# Designing a minibinder for TssJ

The target is the type VI secretion system lipoprotein TssJ from Amaricoccus.

Target sequence: MTMRRRDFLVTAAASGLLAGCGGDEPPPPPGPTIVNVMVTGTPGMNPGPDGTDRPLTLFLLRLKETTAFEAADLYAAQADPAAAAGAGLIGMDQLVIPPGGSGAKSLTFEPEATALGLLAFPRDPAGRVWRLVAPVTPHQVTTAKVTLGPGGIVLEMS

Starting binder: MEEEIRELMRMAEELIKNPKDEKLQKKMQDALEEFLDIFGKKLGKKTLQELEDAFNDGIIFLDEKYFDDFHFVLSRALNIVKRAEQ

Folding the sequences together gives this model.
């Protein structure tokens, strides 16, 4: 994973110093929108037929609108996650979480991408949260703490 | 490309029926790489990335012998190539 210039440009110094030092100078451009996704798998996240958990993929969608994503049918979304978001999809990433494992991915949100969509499709989705959406605060570095467990996806934005 | 993905799915169905066939399991791993070698240059950058991500998921299931999950990942790959060929 190569460090991108966008990630490097998340700087408090540029924003703070220009705004504080100069009064007469134009304010600095707003900083990038970054969501640091941290994922933990817990027991019961994806039991197979033998009762043992299997790996589970978490799909991470950057969305400009959420209507199609929130209306998507479970089976259609499972078959083609990118298509489930319809015209609202700006980009999609994914992480495979082994049982008891963890993963992390830093997402840079385009200016028009205003929401984070999450999808996960355990083998038995009944009673489990397989879809979530959360608004993303622009020009901030946010942590999205995701837990995959017997109830499905749990998300805490901070 | 669609027919080649369907052939991969048929091989996965054989692995479901014969889960101890490690030669076929290895052949499947090689076939995924070969598919990308042959067809990767014909795909747009976005489609290629989607397919590579799906195949990377597939390798994880295939290595752990979760052949039913692997078959499902291939059905997702089929939908990716169908969209690309429209």
């Amino acid at each position: 994973m190569t460090m991108r210039r966008r990630d490097f440009l998340v700087t408090a110094a540029a924003s703070g110093l220009l705004a504080g030092c100069g009064g007469d100078e134009p304010p600095p451009p707003p900083g990038p929108t970054i969501v640091n996704v941290m994922v933990t798998g817990t027991p019961g996240m994806n039991p197979g037929p033998d009762g043992t958990d299997r790996p589970l993929t978490l799909f991470l969608l950057r969305l400009k609108e959420t209507t199609a994503f929130e209306a998507a049918d479970l089976y259609a979304a499972q078959a083609d996650p990118a298509a489930a978001a319809g015209a609202g999809l700006i980009g999609m990433d994914q992480l495979v979480i082994p049982p008891g494992g963890s993963g992390a991915k830093s997402l840079t949100f385009e200016p028009e991408a205003t929401a984070l969509g999450l999808l996960a499709f355990p083998r038995d989705p009944a009673g489990r949260v397989w879809r979530l959406v959360a608004p993303v605060t622009p020009h901030q570095v946010t942590t999205a703490k995701v837990t995959l467990g017997p109830g499905g996806i749990v998300l805490e934005m901070s | 490309m669609e027919e080649e993905i369907r052939e991969l799915m048929r091989m996965a169905e054989e692995l479901i029926k014969n889960p101890k066939d490690e030669k076929l399991q290895k052949k499947m791993q090689d076939a995924l790489e070969e598919f990308l070698d042959i067809f990767g240059k014909k795909l747009g950058k976005k489609t290629l990335q989607e397919l590579e991500d799906a195949f990377n998921d597939g390798i994880i299931f295939l290595d752990e012998k979760y052949f039913d999950d692997f078959h499902f990942v291939l059905s997702r790959a089929l939908n990716i190539v169908k969209r690309a060929e429209q």

All structures and effects on binding described here are computed predictions, not measurements.

## Design 1: A54H/F61Y

The template, meaning the best design so far, begins as the starting binder. In its helix 3, A54 grazes target Q94 and F61 rests on target P55. Is there any binding benefit from A54H/F61Y?

Prediction: Yes, a benefit, and this becomes the template.

Y61 keeps the ring contact and hydrogen-bonds to the backbone and side chain of target T57, displacing binder D57 as its partner. H54 only brushes the target, while binder R76 gains a bond to the backbone of target Q78. The tyrosine hydroxyl probably helps, though neither change is tested alone.

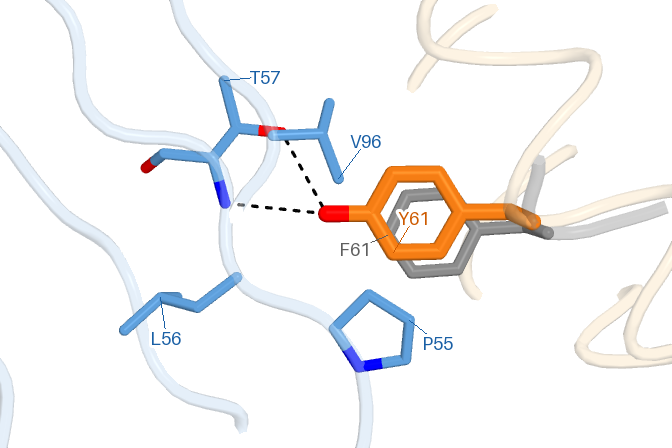
F61Y, with the old side chain gray, the new one orange and target P55, L56, T57 and V96 blue. Here and below, any dashes link polar atoms that lie close in one sampled model; only those that persist from model to model count as bonds in the text.

## Design 2: K45P/D57T

Both positions lie in binder helix 3. K45 has no lasting target contact, while D57 hydrogen-bonds to target Q94 and leans on Q94 and V96. Does K45P/D57T compromise recognition of the target?

Prediction: No, recognition improves greatly, giving a new template.

Binder T57 keeps the hydrogen bond and the V96 contact, and H54 now bonds to target Q94 too. Uncharged threonine may suit the neighboring valine better than aspartate. P45 makes no steady contact, and the contacts hardly explain so large a gain.

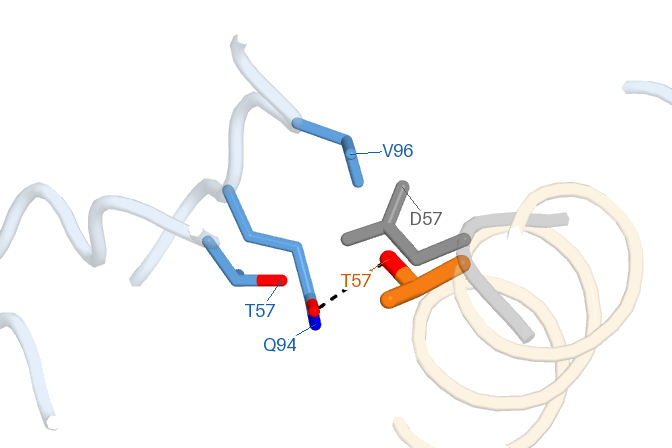
D57T beside target T57, Q94 and V96.

## Design 3: E50D/D68N

Binder E50, in helix 3, sits near the similarly charged target D80. D68, in helix 4, forms salt bridges with target R54 and R123. Is E50D/D68N a poorer binder than the template?

Prediction: Yes, a poorer binder, so the template stays.

D50 skims target M92, and N68 loses hold of the arginines. Asparagine has aspartate's shape without its charge, which suggests that charge matters here.

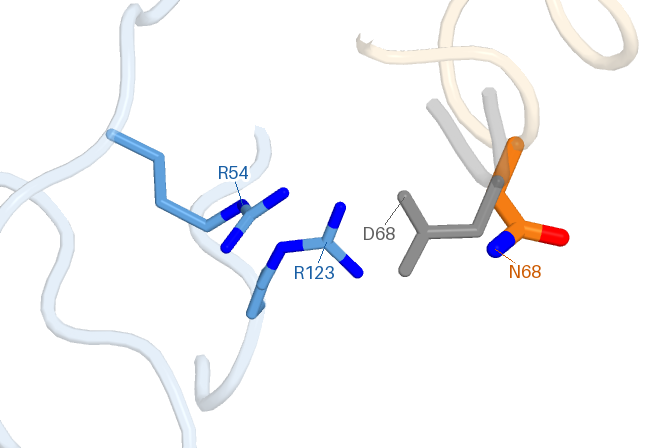
D68N with target R54 and R123.

## Design 4: E33P/N79R

Binder E33, in helix 2, is outside the interface. N79, in helix 4, hydrogen-bonds to the backbone of target A79. Should E33P/N79R be considered a downgrade?

Prediction: No, essentially a lateral move, and it is not kept.

P33 stays clear of the target. R79 preserves the backbone bond and lies against target A79 and D80. Binder H54 loses its bond to target Q94, while E50 no longer crowds target D80, so gains and losses may cancel.

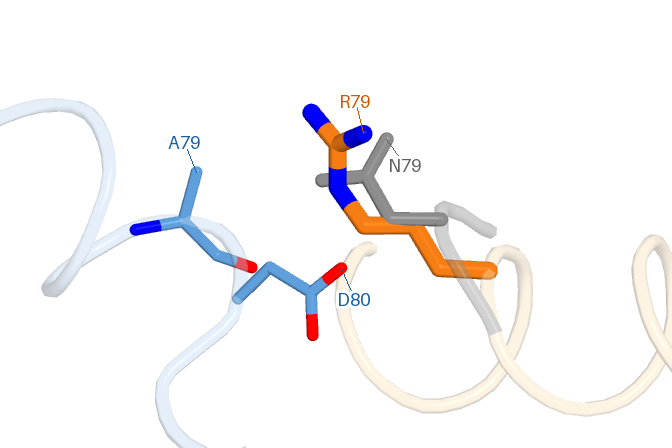
N79R beside target A79 and D80.

## Design 5: E33W/Y66E

Alongside the noncontacting E33, this design changes Y66, a binder loop residue lying against target R54 and P55. Does E33W/Y66E make the binder less sticky?

Prediction: Yes, far less sticky, and the template stands.

The binder shifts, with W33 still off the target. E66 forms salt bridges with target R54 and R123, but binder D68 loses its own, and position 66 no longer covers target P55. The new acid seems to compete with the existing one while sacrificing a useful ring.

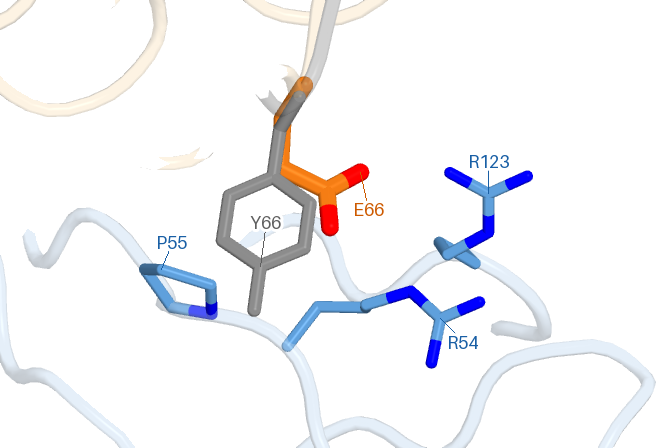
Y66E with target R54, P55 and R123.

## Design 6: E33D/R76A

Binder E33 has no target partner. R76, in helix 4, lies across target F59 and P81 and hydrogen-bonds to the backbone of Q78. Does E33D/R76A bring any binding benefit?

Prediction: None. It is a major liability and is dropped.

No reliable complex emerges. Alanine offers neither arginine's long contact surface nor its side-chain hydrogen bonding, making R76A the likelier cause, although E33D cannot be excluded.

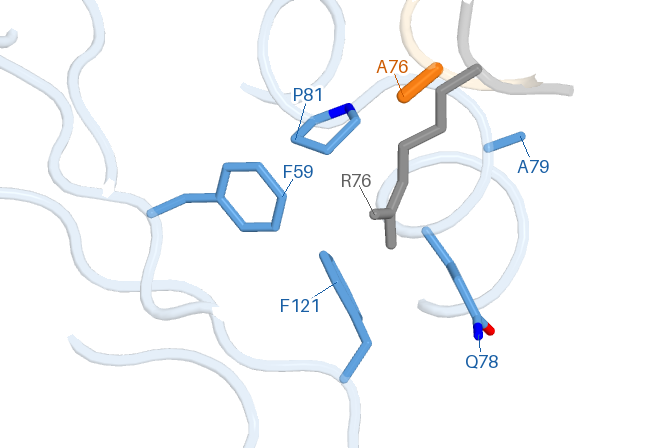
R76A with target F59, Q78, A79, P81 and F121.

## Design 7: E33D/E50R

Binder E33 is away from the interface, and E50 is near the negative charge of target D80. Does E33D/E50R compromise recognition?

Prediction: Yes, severely, so the template is unchanged.

Neither new residue finds a partner, and the binder moves. Its D53 gains a backbone bond to target Q94, but D68 and D69 release target R54, and N79 releases target A79. Charge reversal yields no salt bridge to D80, and the contacts do not reveal which change causes the movement.

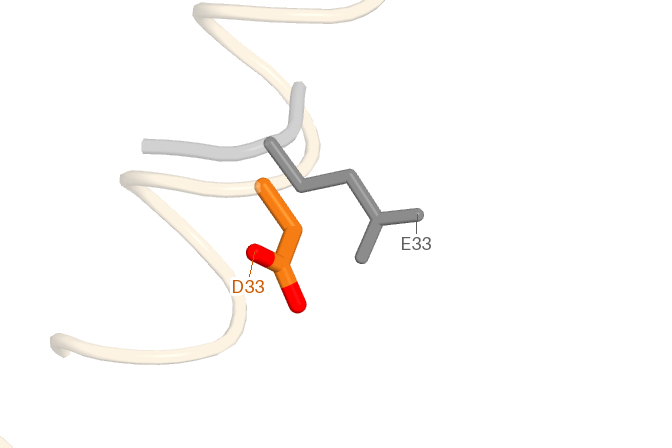
E33D, with the old binder overlaid on the new pose and no target residue near enough to draw.

## Design 8: H54I/D68Q

Binder H54 hydrogen-bonds to target Q94, and D68 pairs with target R54 and R123. Does H54I/D68Q bind more poorly than the template?

Prediction: Yes, much more poorly, and it is set aside.

The binder's placement becomes uncertain. Isoleucine's side chain cannot hydrogen-bond and glutamine cannot form salt bridges, so either loss could contribute.

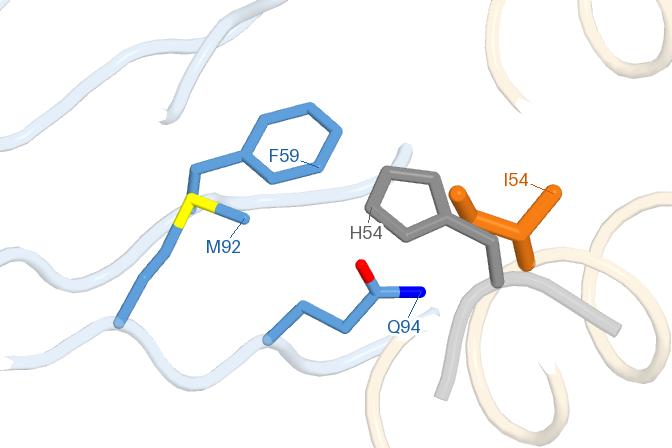
H54I with target F59, M92 and Q94.

## Design 9: D68W/R76I

In binder helix 4, D68 engages target R54 and R123, while R76 meets target F59, Q78 and P81. Is D68W/R76I a downgrade?

Prediction: Yes, a steep downgrade, leaving the template in place.

There is no dependable binding arrangement. Tryptophan replaces charge with bulk, and isoleucine lacks arginine's reach and polar tip, so both sites probably suffer.

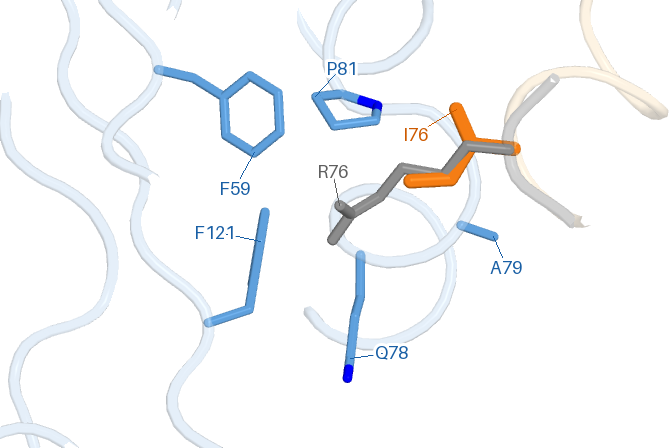
R76I, overlaid on the template's pose, with target F59, Q78, A79, P81 and F121.

## Design 10: E50I/I80V

Binder E50 sits near the acidic target D80, while binder I80, in helix 4, has no regular target contact. Does the binder become less sticky with E50I/I80V?

Prediction: No, it becomes stickier, and this is the new template.

I50 settles against target A82, and V80 lightly touches target D80. Binder Q49 gains a hydrogen bond to the backbone of target M92, and R83 reaches target A83. Trading charge repulsion for a compact nonpolar contact plausibly helps, though V80 may share the credit.

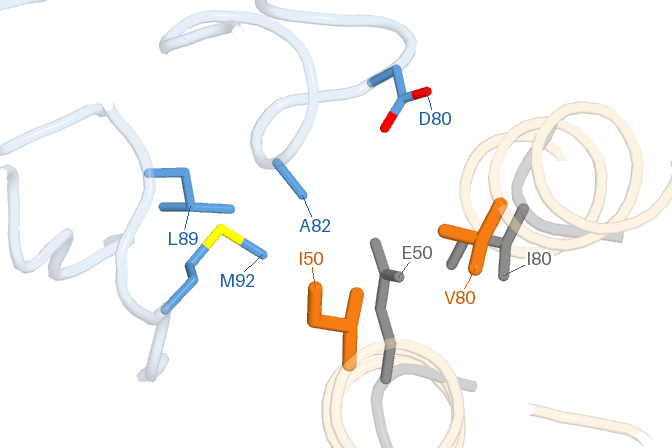
E50I/I80V with target D80, A82, L89 and M92.

## Design 11: D68T/R83E

Binder D68 pairs with target R54 and R123. Farther along helix 4, R83 forms a salt bridge with target D80 and touches A83. Is there any binding benefit from D68T/R83E?

Prediction: None. It is a liability and is not adopted.

T68 only grazes target R54, and E83 puts a negative charge beside target D80. Poorer charge matching at both sites is the likely reason.

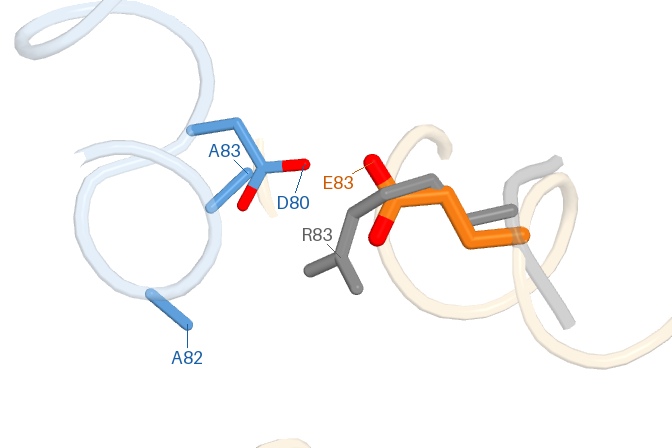
R83E with target D80, A82 and A83.

## Design 12: I50E/Y61N

Binder I50 contacts target A82. Y61 now rests on target P55 and V96 while hydrogen-bonding to target T57. Does I50E/Y61N compromise recognition?

Prediction: Yes, badly, so the template is retained.

The binder slips: E50 bonds to target T57, N61 disengages, and Q49 loses target M92. Since earlier templates tolerate E50, the missing tyrosine is the stronger suspect.

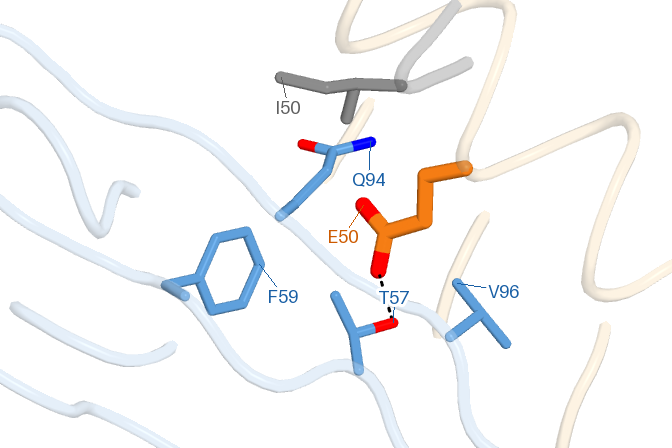
I50E, with the old binder overlaid on the new pose, near target T57, F59, Q94 and V96.

## Design 13: I50W/R76Y

Binder I50 sits against target A82, and R76 spans target F59, Q78 and P81. Is I50W/R76Y a poorer binder?

Prediction: Yes, far poorer, and it is discarded.

No trustworthy complex forms in the model. Broad, rigid rings may fit badly where a compact isoleucine and a flexible arginine sit.

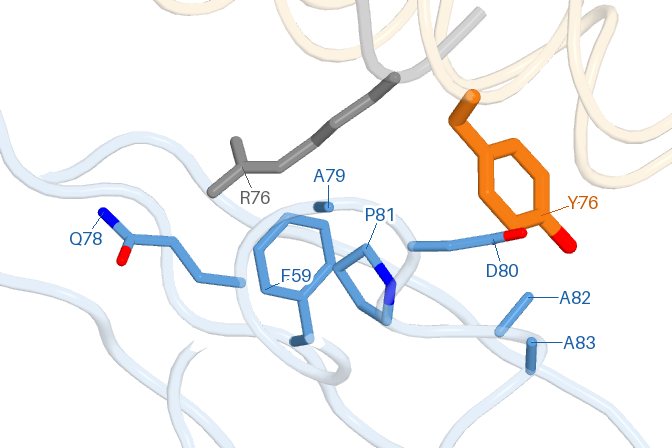
R76Y, overlaid on the template's pose, with target F59 and Q78 through A83.

## Design 14: Y61R/Y66H

Binder Y61 contacts target P55, T57 and V96, while Y66 covers target R54 and P55. Should Y61R/Y66H count as a downgrade?

Prediction: Yes, a large one, and the template remains.

The model cannot place the binder with confidence. Both tyrosines around target P55 are gone, and R61 may add unwelcome positive charge near target R54.

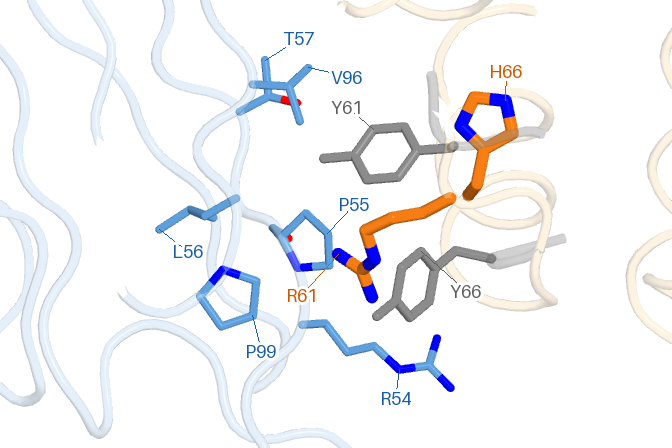
Y61R/Y66H, overlaid on the template's pose, with target R54, P55, T57 and V96.

## Design 15: H54L/Y61F

Binder H54 hydrogen-bonds to target Q94, and Y61 to target T57. Does H54L/Y61F leave the binder less sticky?

Prediction: Yes, much less sticky, so neither change is kept.

Docking becomes unreliable, plausibly because neither new side chain can hydrogen-bond. Yet the starting binder docks with A54 and F61, so leucine's bulk or the intervening changes may also matter.

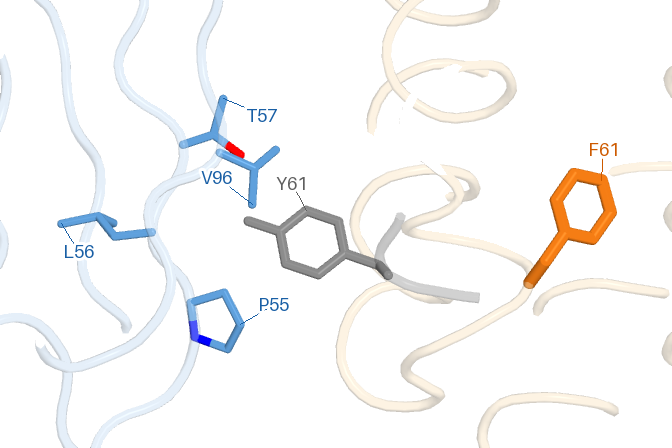
Y61F, overlaid on the template's pose, with target P55, L56, T57 and V96.

## Design 16: D53N/Y61N

Binder D53, in helix 3, leans on target Q94 near the acidic D93. Y61 engages target P55, T57 and V96. Does D53N/Y61N offer any binding benefit?

Prediction: None. It is a serious liability, and the template holds.

The binder adopts a different orientation, with N53 brushing target Q94 and V96 and N61 out of contact. Any relief of charge repulsion is apparently outweighed by losing the tyrosine.

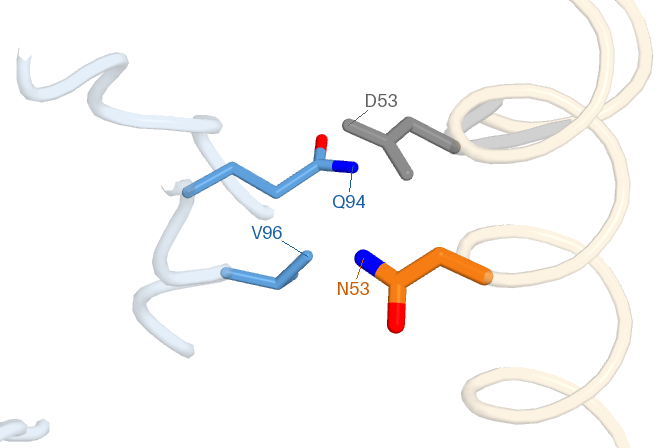
D53N, with the old binder overlaid on the new pose, near target Q94 and V96.

## Design 17: T57Y/Y66E

Binder T57 hydrogen-bonds to target Q94 and touches V96, while Y66 lies against target R54 and P55. Does T57Y/Y66E compromise recognition?

Prediction: Yes, heavily, and it is not carried forward.

No convincing arrangement is found. Tyrosine may be too large for position 57, but Y66E also accompanies a large predicted loss in design 5, so the blame cannot be divided.

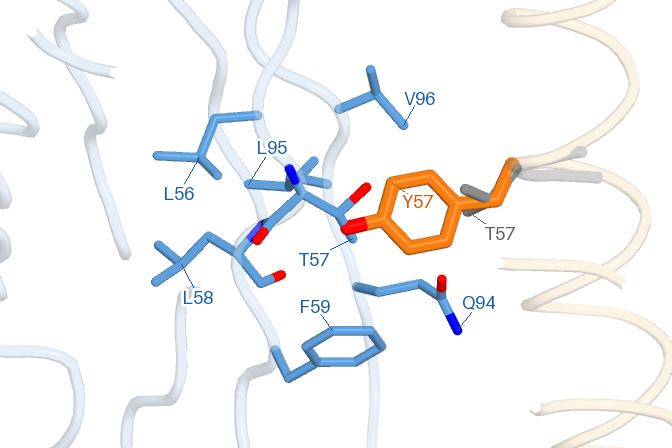
T57Y, overlaid on the template's pose, with target T57, F59, Q94 and V96.

## What TssJ wants from a binder

The best overall is design 10, carrying K45P/E50I/A54H/D57T/F61Y/I80V. It has a confidently modelled interface and is predicted to bind far better than the starting binder.

Final binder: MEEEIRELMRMAEELIKNPKDEKLQKKMQDALEEFLDIFGKKLGPKTLQILEDHFNTGIIYLDEKYFDDFHFVLSRALNVVKRAEQ

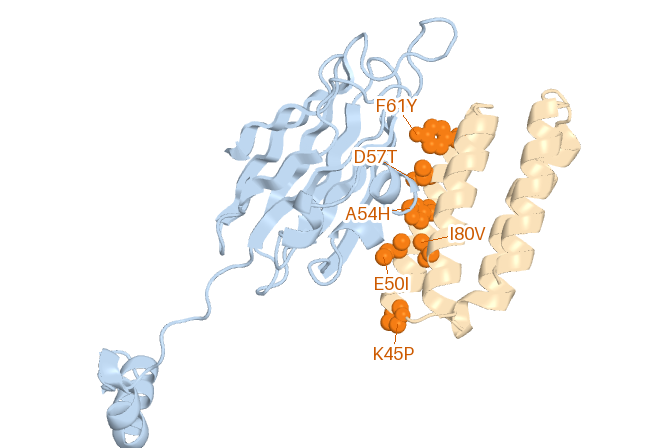
The final complex, with the target pale blue, the binder pale orange and side chains that differ from the start as orange spheres.

Because changes come in pairs, individual preferences are inferred. In binder helix 3, the predictions favor tyrosine at 61, with its ring on target P55 and V96 and its hydroxyl at target T57. They also favor histidine at 54 and a small, neutral threonine at 57 to bond with target Q94, and a compact nonpolar residue at 50 against target A82.

In the loop and helix 4, the predictions favor tyrosine at 66 over target R54 and P55, and acids at 68 and 69 facing target R54 and R123. Arginine suits 76, across target F59, Q78 and P81, and 83, opposite target D80. Position 79 appears more tolerant.

The predictions argue against neutralizing binder D68, replacing Y61, Y66 or R76, making position 54 purely nonpolar with leucine or isoleucine, adding large rings at 50 or 57, and placing acids beside target D80.